# Side-chain swaps in a nanobody against 8-oxo-dGTP diphosphatase

The target was 8-oxo-dGTP diphosphatase.

Target sequence: MARWEPVQTERASESEQTERRDPKVVVGAAIIADGRVLACARSAPPEVAGMWEFPGGKVEPGESETAALVRECAEELAVRVEIGDRVGRNVRMAHGRSVLKVYAARLLHGDRPKALEHSALRWLSAAELDTVTWLPADAPIVAALRPLLLAD

Starting nanobody, numbered sequentially along the chain: QVQLVESGGGLVQAGDSLRLSCAASGLTISSYPMGWFRQAPGREREFVASIKASDGSTYGTDSVKGRFAISRDNAKNTMYLQMNSLKPEDTAVYYCAAWNVRGFSPIKFYWGQGTQVTVSS

In silico complex, binder last:
Amino acid sequence: MARWEPVQTERASESEQTERRDPKVVVGAAIIADGRVLACARSAPPEVAGMWEFPGGKVEPGESETAALVRECAEELAVRVEIGDRVGRNVRMAHGRSVLKVYAARLLHGDRPKALEHSALRWLSAAELDTVTWLPADAPIVAALRPLLLAD
Amino acid sequence: QVQLVESGGGLVQAGDSLRLSCAASGLTISSYPMGWFRQAPGREREFVASIKASDGSTYGTDSVKGRFAISRDNAKNTMYLQMNSLKPEDTAVYYCAAWNVRGFSPIKFYWGQGTQVTVSS
Repeated sequence: MARWEPVQTERASESEQTERRDPKVVVGAAIIADGRVLACARSAPPEVAGMWEFPGGKVEPGESETAALVRECAEELAVRVEIGDRVGRNVRMAHGRSVLKVYAARLLHGDRPKALEHSALRWLSAAELDTVTWLPADAPIVAALRPLLLAD
Repeated sequence: QVQLVESGGGLVQAGDSLRLSCAASGLTISSYPMGWFRQAPGREREFVASIKASDGSTYGTDSVKGRFAISRDNAKNTMYLQMNSLKPEDTAVYYCAAWNVRGFSPIKFYWGQGTQVTVSS
């Protein structure tokens, strides 16, 4: 999108247009238990295999951000979660076409995560956050999360 | 109902000191991790310092280490930020916060409404 855009000769002179679209929302869950956060290693595509992220995905049409997180955690980890407040700022990705929003979350009912789509899972304390390589979009969220975990 | 109310902000000159207070009601500050955040115009809110619920140990971001000290007085249910050697880049609205990242309750952040600190050169 950012590398190519249609030329708009005016401003808009019509209703169509490509009106600027709001960026697609991608949600992530900072699942916290016992002062540690769950990090998930990507298995694909090859360019990011072995880098780490918060689990989550795109919000689907008609779906709230919270509902998307509950669905993604069930699909990727086989867990039920309660969604709390945001962690960190919105992080723009894909030249502004997407935005990452990360929410704090906690496991329900004693559920234990399973790596259904990721190559590995790790529970990281604040001191361990730098022991993995995070995807670029997740790094600002990790920075925001660190003091929260340190104070716990 | 939880309420955090900051006070102690103001206009000072570079090199001056200032102490902020965060008076809490509706929660017991020794039971929650707490901290200070700040937001300068046009910038994102950023972490400044925190104090651990269990043992009162503290952590401050690199830009304020050695200059700012967070503390609390459990009897007054009040948290403080002592700011020394203030610089113009410390100018911001300062917010106190409390949060819970453990336990069986929902993860929730409580924020104060903020107090302005302005440091002139």

All structures and binding outcomes described here were model predictions, and experiments might show something different.

## Threonine in place of Arg102, leucine in place of Ser105

The first variant put threonine in place of Arg102 and leucine in place of Ser105, both in the binder's CDR3 loop, and ranked worse than the starting design, which remained the incumbent. Arg102 had formed a salt bridge with target Asp152, and the Ser105 backbone had hydrogen-bonded to target Arg106. The variant could not be placed reliably, and neither swap could be blamed alone.

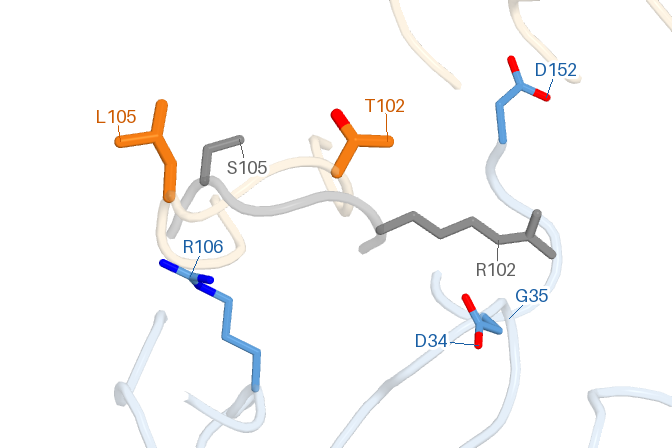
Threonine in place of Arg102 and leucine in place of Ser105, with old side chains gray, new ones orange, and target residues, including Arg106 and Asp152, blue. In every panel, a dashed line is a polar contact in that particular model; only those that persist from model to model count as bonds in the text.

## Histidine in place of Phe109

Histidine in place of Phe109, in CDR3, ranked worse. The phenylalanine had rested against target Asp85 and Leu148, its backbone hydrogen-bonded to the aspartate. No dependable complex emerged, but a smaller, more polar ring probably suited the leucine less well.

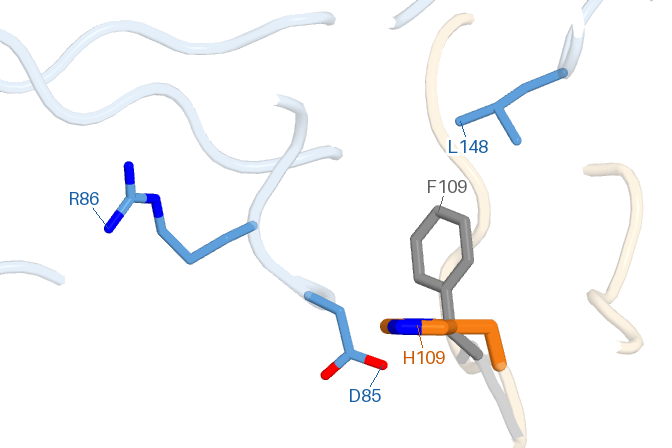
Histidine in place of Phe109, overlaid on the earlier pose beside target Asp85, Arg86 and Leu148.

## Serine in place of Trp99

With serine in place of Trp99 in CDR3, the variant ranked better and became the incumbent. Tryptophan had touched target Leu148 and Ala151 and hydrogen-bonded to the Leu148 backbone, whereas serine made no lasting contact. Elsewhere, binder Phe37 reached target Pro147 and binder Phe109 reached target Ala104, although binder Glu44 left target Arg89. Removing the bulky ring may have let its neighbours settle closer.

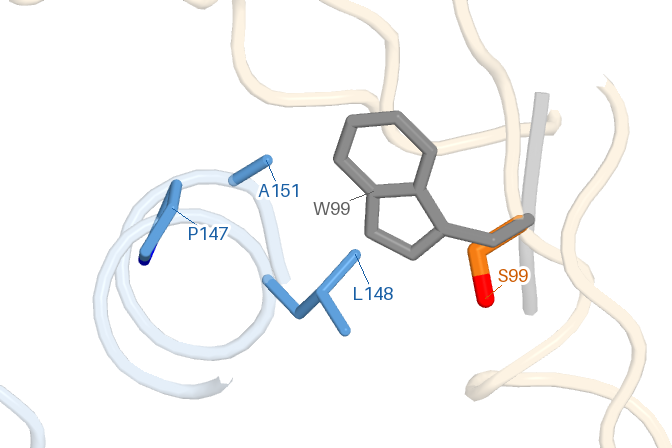
Serine in place of Trp99, near target Pro147, Leu148 and Ala151.

## Phenylalanine in place of Ile29

A worse ranking followed from phenylalanine in place of Ile29, in CDR1. Neither residue held steady contact with the target, so the interface offered no explanation.

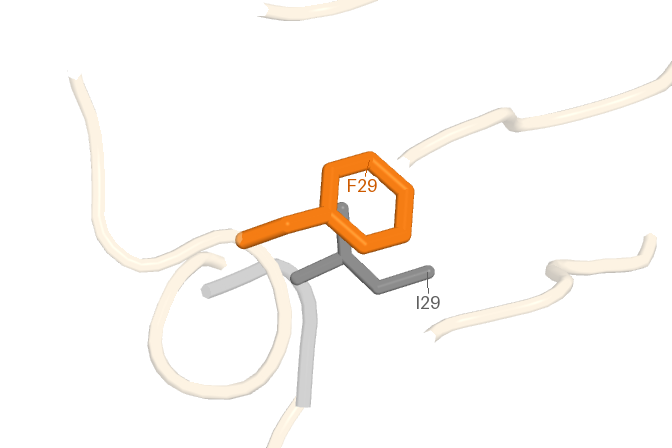
Phenylalanine in place of Ile29, with no target residue near enough to draw.

## Tyrosine in place of Phe109

Tyrosine in place of binder Phe109 ranked far worse. In the incumbent, the ring lay against target Asp85, Arg86, Val87, Ala104 and Leu148. The variant's placement was uncertain, but burying a hydroxyl in this partly hydrophobic pocket would plausibly be costly.

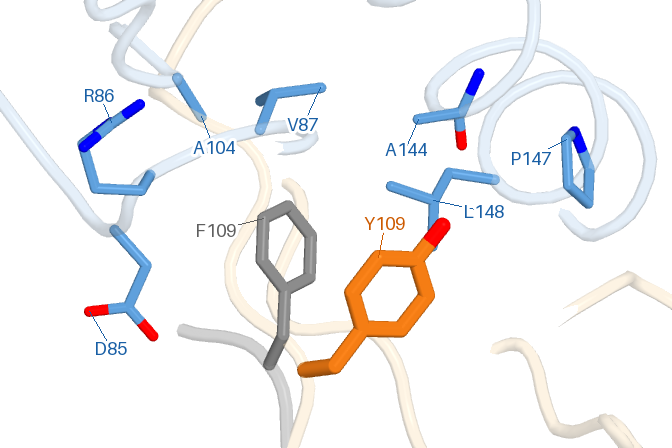
Tyrosine in place of Phe109, overlaid on the earlier pose near target Asp85, Val87, Ala104 and Leu148.

## Aspartate in place of Pro106

The variant with aspartate in place of Pro106, in CDR3, ranked far worse. Proline had leaned on target Glu82, and no reliable arrangement was found without it. The swap may have loosened the loop while bringing two negative charges together.

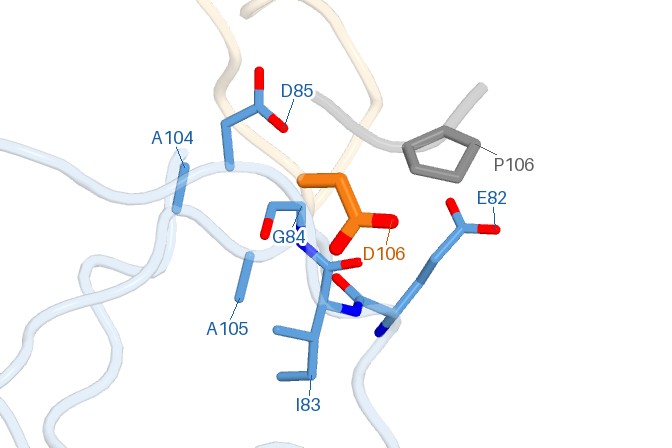
Aspartate in place of Pro106, overlaid on the earlier pose beside target Glu82 through Asp85.

## Glycine in place of Ser105

Glycine in place of binder Ser105 ranked far better and was carried forward. The backbone hydrogen bond to target Arg106 survived, while binder Val101 gained contact with target Leu148 and binder Arg102 gained a hydrogen bond to the backbone of target Asp152. Glycine allows backbone angles that other residues resist, which may have helped the loop fit.

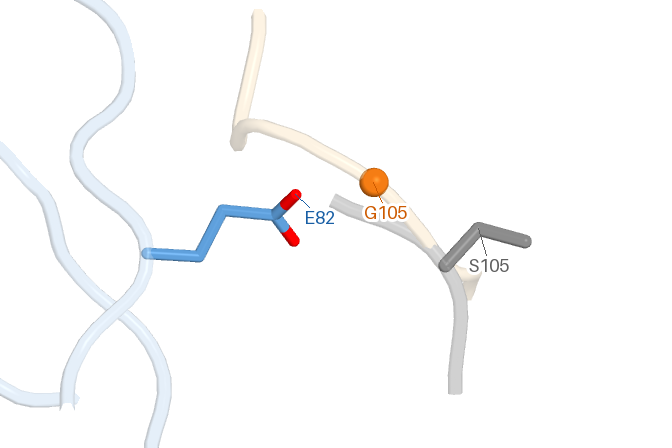
Glycine in place of Ser105, near target Glu82.

## Glutamine in place of Gly103, arginine in place of Lys108

Together, glutamine in place of Gly103 and arginine in place of Lys108 ranked better, and both CDR3 swaps entered the incumbent. Glutamine kept the backbone hydrogen bond to target Arg106, and arginine kept the salt bridge with target Asp85. Arginine's broad guanidinium group pairs well with carboxylates, but the unchanged contacts gave neither swap the credit.

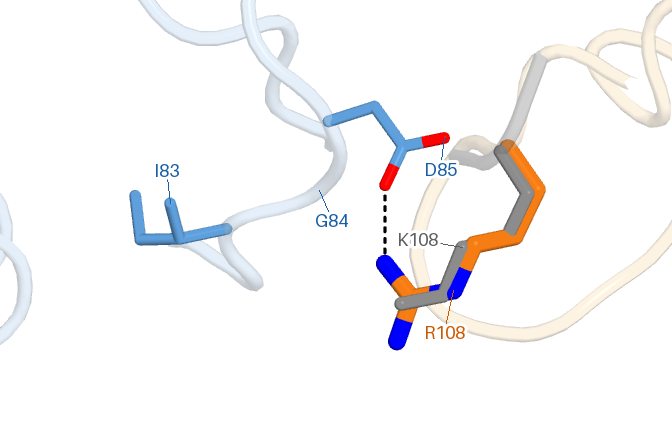
Arginine in place of Lys108, beside target Ile83, Gly84 and Asp85.

## Lysine in place of Gly105

With lysine in place of Gly105, the binder ranked far worse. This position still hydrogen-bonded to target Arg106 through its backbone, but binder Asn100 lost its own bond to that residue. A side chain here may have strained the turn, with positive charge near the arginine a possible further cost.

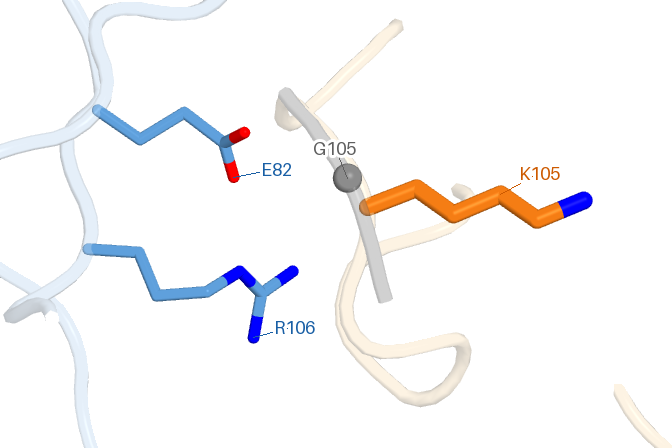
Lysine in place of Gly105, near target Glu82 and Arg106.

## Isoleucine in place of Tyr59, lysine in place of Arg108

Combining isoleucine in place of Tyr59, in CDR2, with lysine in place of Arg108 gave a far worse ranking. Isoleucine only grazed target Leu150, where tyrosine had packed, while lysine preserved the salt bridge with target Asp85. The binder shifted, losing its Ala53 backbone bond to target Ala151 and its Val101 contacts with target Ile32 and Leu148. Isoleucine's shorter reach may have contributed, though it was not tested alone.

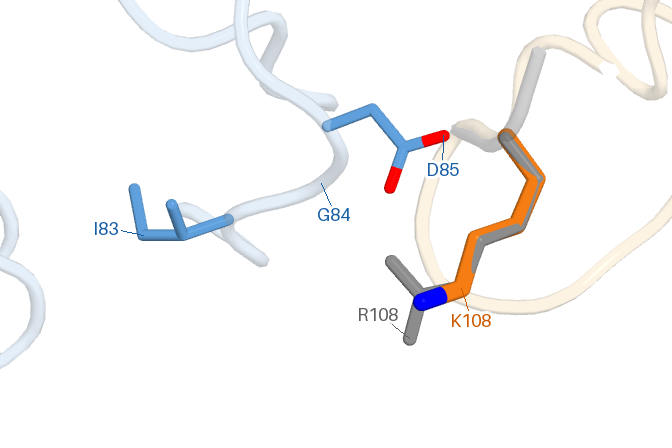
Lysine in place of Arg108, beside target Ile83, Gly84 and Asp85.

## Serine in place of Gly105, threonine in place of Ile107

A binder carrying serine in place of Gly105 and threonine in place of Ile107 ranked far worse. Isoleucine had nestled against target Ile32, Ala104 and Arg106, a surface probably less suited to small, polar threonine. However, the variant had no trustworthy placement, and serine had already fared far worse than glycine, so threonine's share was unclear.

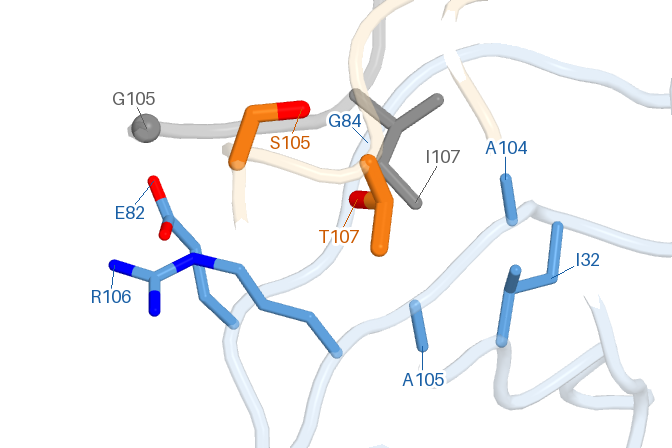
Serine in place of Gly105 and threonine in place of Ile107, near target Ile32, Glu82, Ala104 and Arg106.

## Threonine in place of Gly35

Threonine in place of binder Gly35, in CDR1, ranked worse. Glycine had brushed target Trp4, and threonine instead brushed target Pro147 and Ala151. Binder Ser50 gained contact with target Ala151 while binder Val101 lost target Leu148, suggesting that the added bulk disturbed nearby packing.

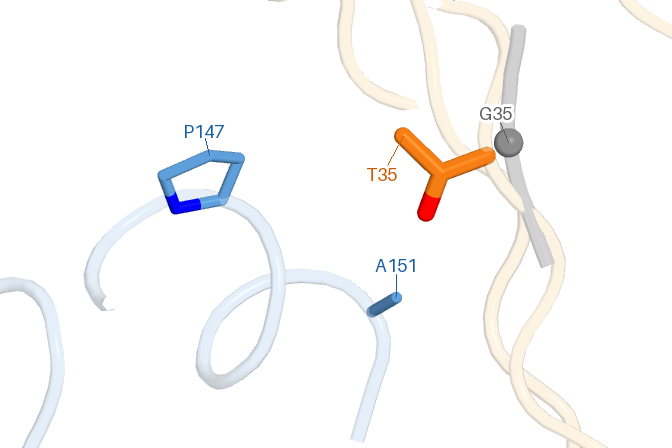
Threonine in place of Gly35, near target Pro147 and Ala151.

## Glycine in place of Ala53

The ranking was worse with glycine in place of Ala53, in CDR2. A hydrogen bond between the backbones of this residue and target Ala151 gave way to a marginal touch. Again, binder Ser50 met target Ala151 and binder Val101 left target Leu148. Extra flexibility may have made the bond harder to hold.

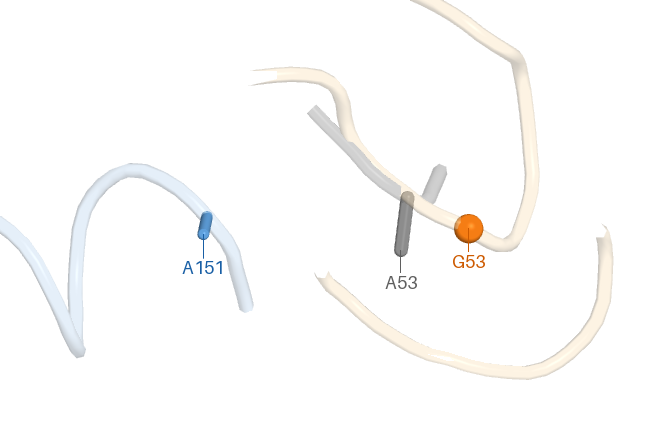
Glycine in place of Ala53, beside target Ala151.

## Tryptophan in place of Ser99, serine in place of Gly105

Restoring tryptophan in place of Ser99 and serine in place of Gly105 made the binder rank far worse. Ser99 had only skimmed target Leu148, and Gly105 had bonded to target Arg106. The new contacts could not be established, but the result agreed with the earlier single swaps favoring the smaller residue at each position.

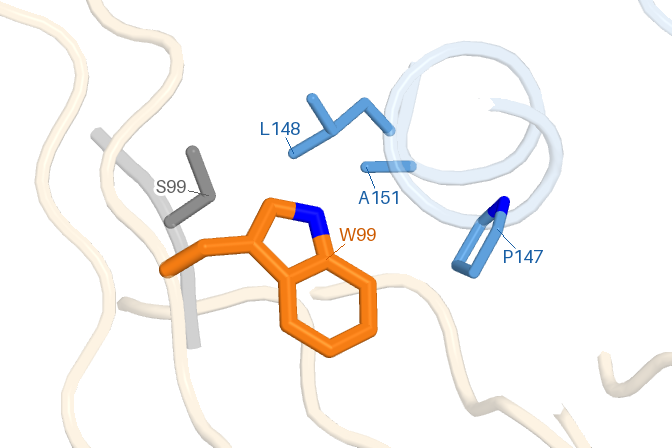
Tryptophan in place of Ser99, near target Pro147, Leu148 and Ala151.

## Asparagine in place of Ser54, glutamate in place of Phe104

Asparagine in place of binder Ser54 and glutamate in place of binder Phe104 left the ranking essentially unchanged, and the incumbent stayed. The first swap removed a faint contact with target Asp152, while glutamate, like phenylalanine, scarcely reached target Arg106. Both side chains appeared peripheral.

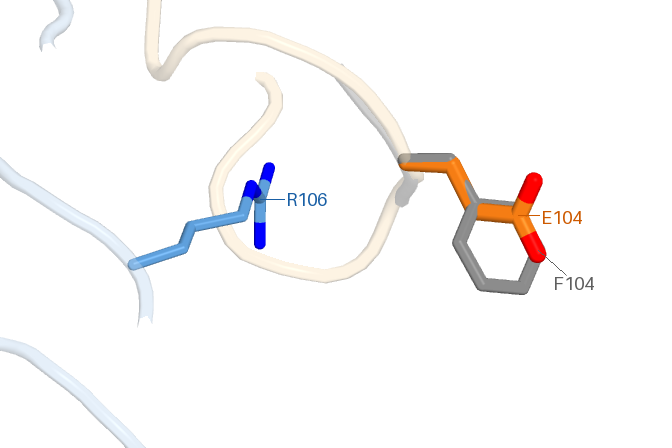
Glutamate in place of Phe104, near target Arg106.

## Valine in place of Ile107, tryptophan in place of Phe109

Valine in place of binder Ile107, paired with tryptophan in place of binder Phe109, ranked far worse. Both kept their backbone bonds to target Asp85, but the shorter valine lost target Ile32, which tryptophan now touched. The binder moved, and despite some new packing, its Lys52 and Ala53 lost their hold on target Ala151. Redistributing bulk may have displaced CDR2, though the swaps' separate effects were unknown.

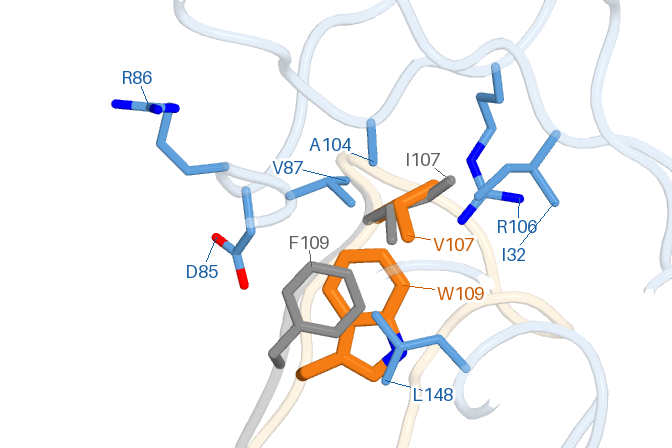
Valine in place of Ile107 and tryptophan in place of Phe109, near target Ile32, Asp85, Ala104 and Leu148.

## Leucine in place of Ser54, serine in place of Pro106

With leucine in place of Ser54 and serine in place of Pro106, the binder ranked far worse. Leucine gained packing and a backbone hydrogen bond with target Asp152, and serine hydrogen-bonded to target Glu82. Yet the binder shifted, giving up its salt bridge with target Arg89, its backbone bond with target Ala151 and its packing against target Leu150. These losses apparently outweighed the local gains.

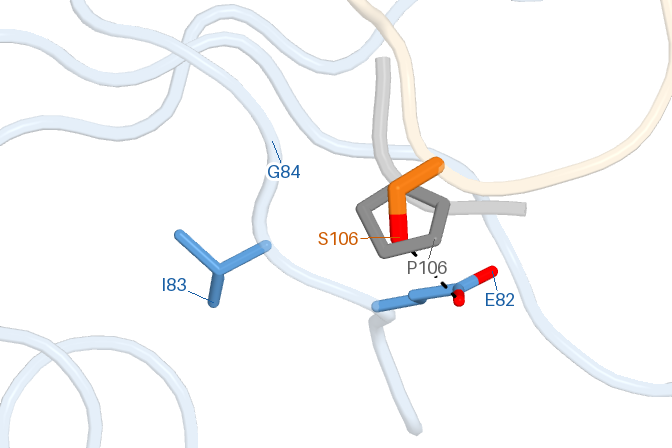
Serine in place of Pro106, beside target Glu82, Ile83 and Gly84.

## The swaps carried forward

The best design ranked far better than the start and had a confidently predicted interface. It carried serine in place of Trp99, glutamine in place of Gly103, glycine in place of Ser105 and arginine in place of Lys108.

Final sequence: QVQLVESGGGLVQAGDSLRLSCAASGLTISSYPMGWFRQAPGREREFVASIKASDGSTYGTDSVKGRFAISRDNAKNTMYLQMNSLKPEDTAVYYCAASNVRQFGPIRFYWGQGTQVTVSS

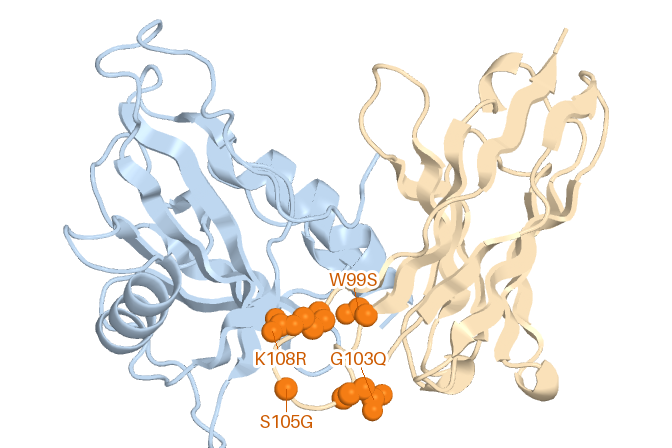
The whole final complex, with the target pale blue, the binder pale orange and side chains differing from the start as orange spheres.

The predictions favored a CDR3 whose backbone hydrogen-bonded to target Arg106 and Asp85, with closely fitted hydrophobic side chains, binder Val101, Ile107 and Phe109, covering target Ile32, Val87, Ala104 and Leu148. Complementary charges surrounded this patch: binder Arg102, Arg108 and Glu44 paired with target Asp152, Asp85 and Arg89, respectively. Binder Phe47, Ala53 and Tyr59 held the target helix spanning Pro147 to Ala151.

Within the binder, the predictions also favored a small residue at 99, glycine at 35 and 105, and proline at 106. They argued against polar rings at 109, a side chain at 105, glycine at 53, and new local contacts bought by shifting the rest of the interface.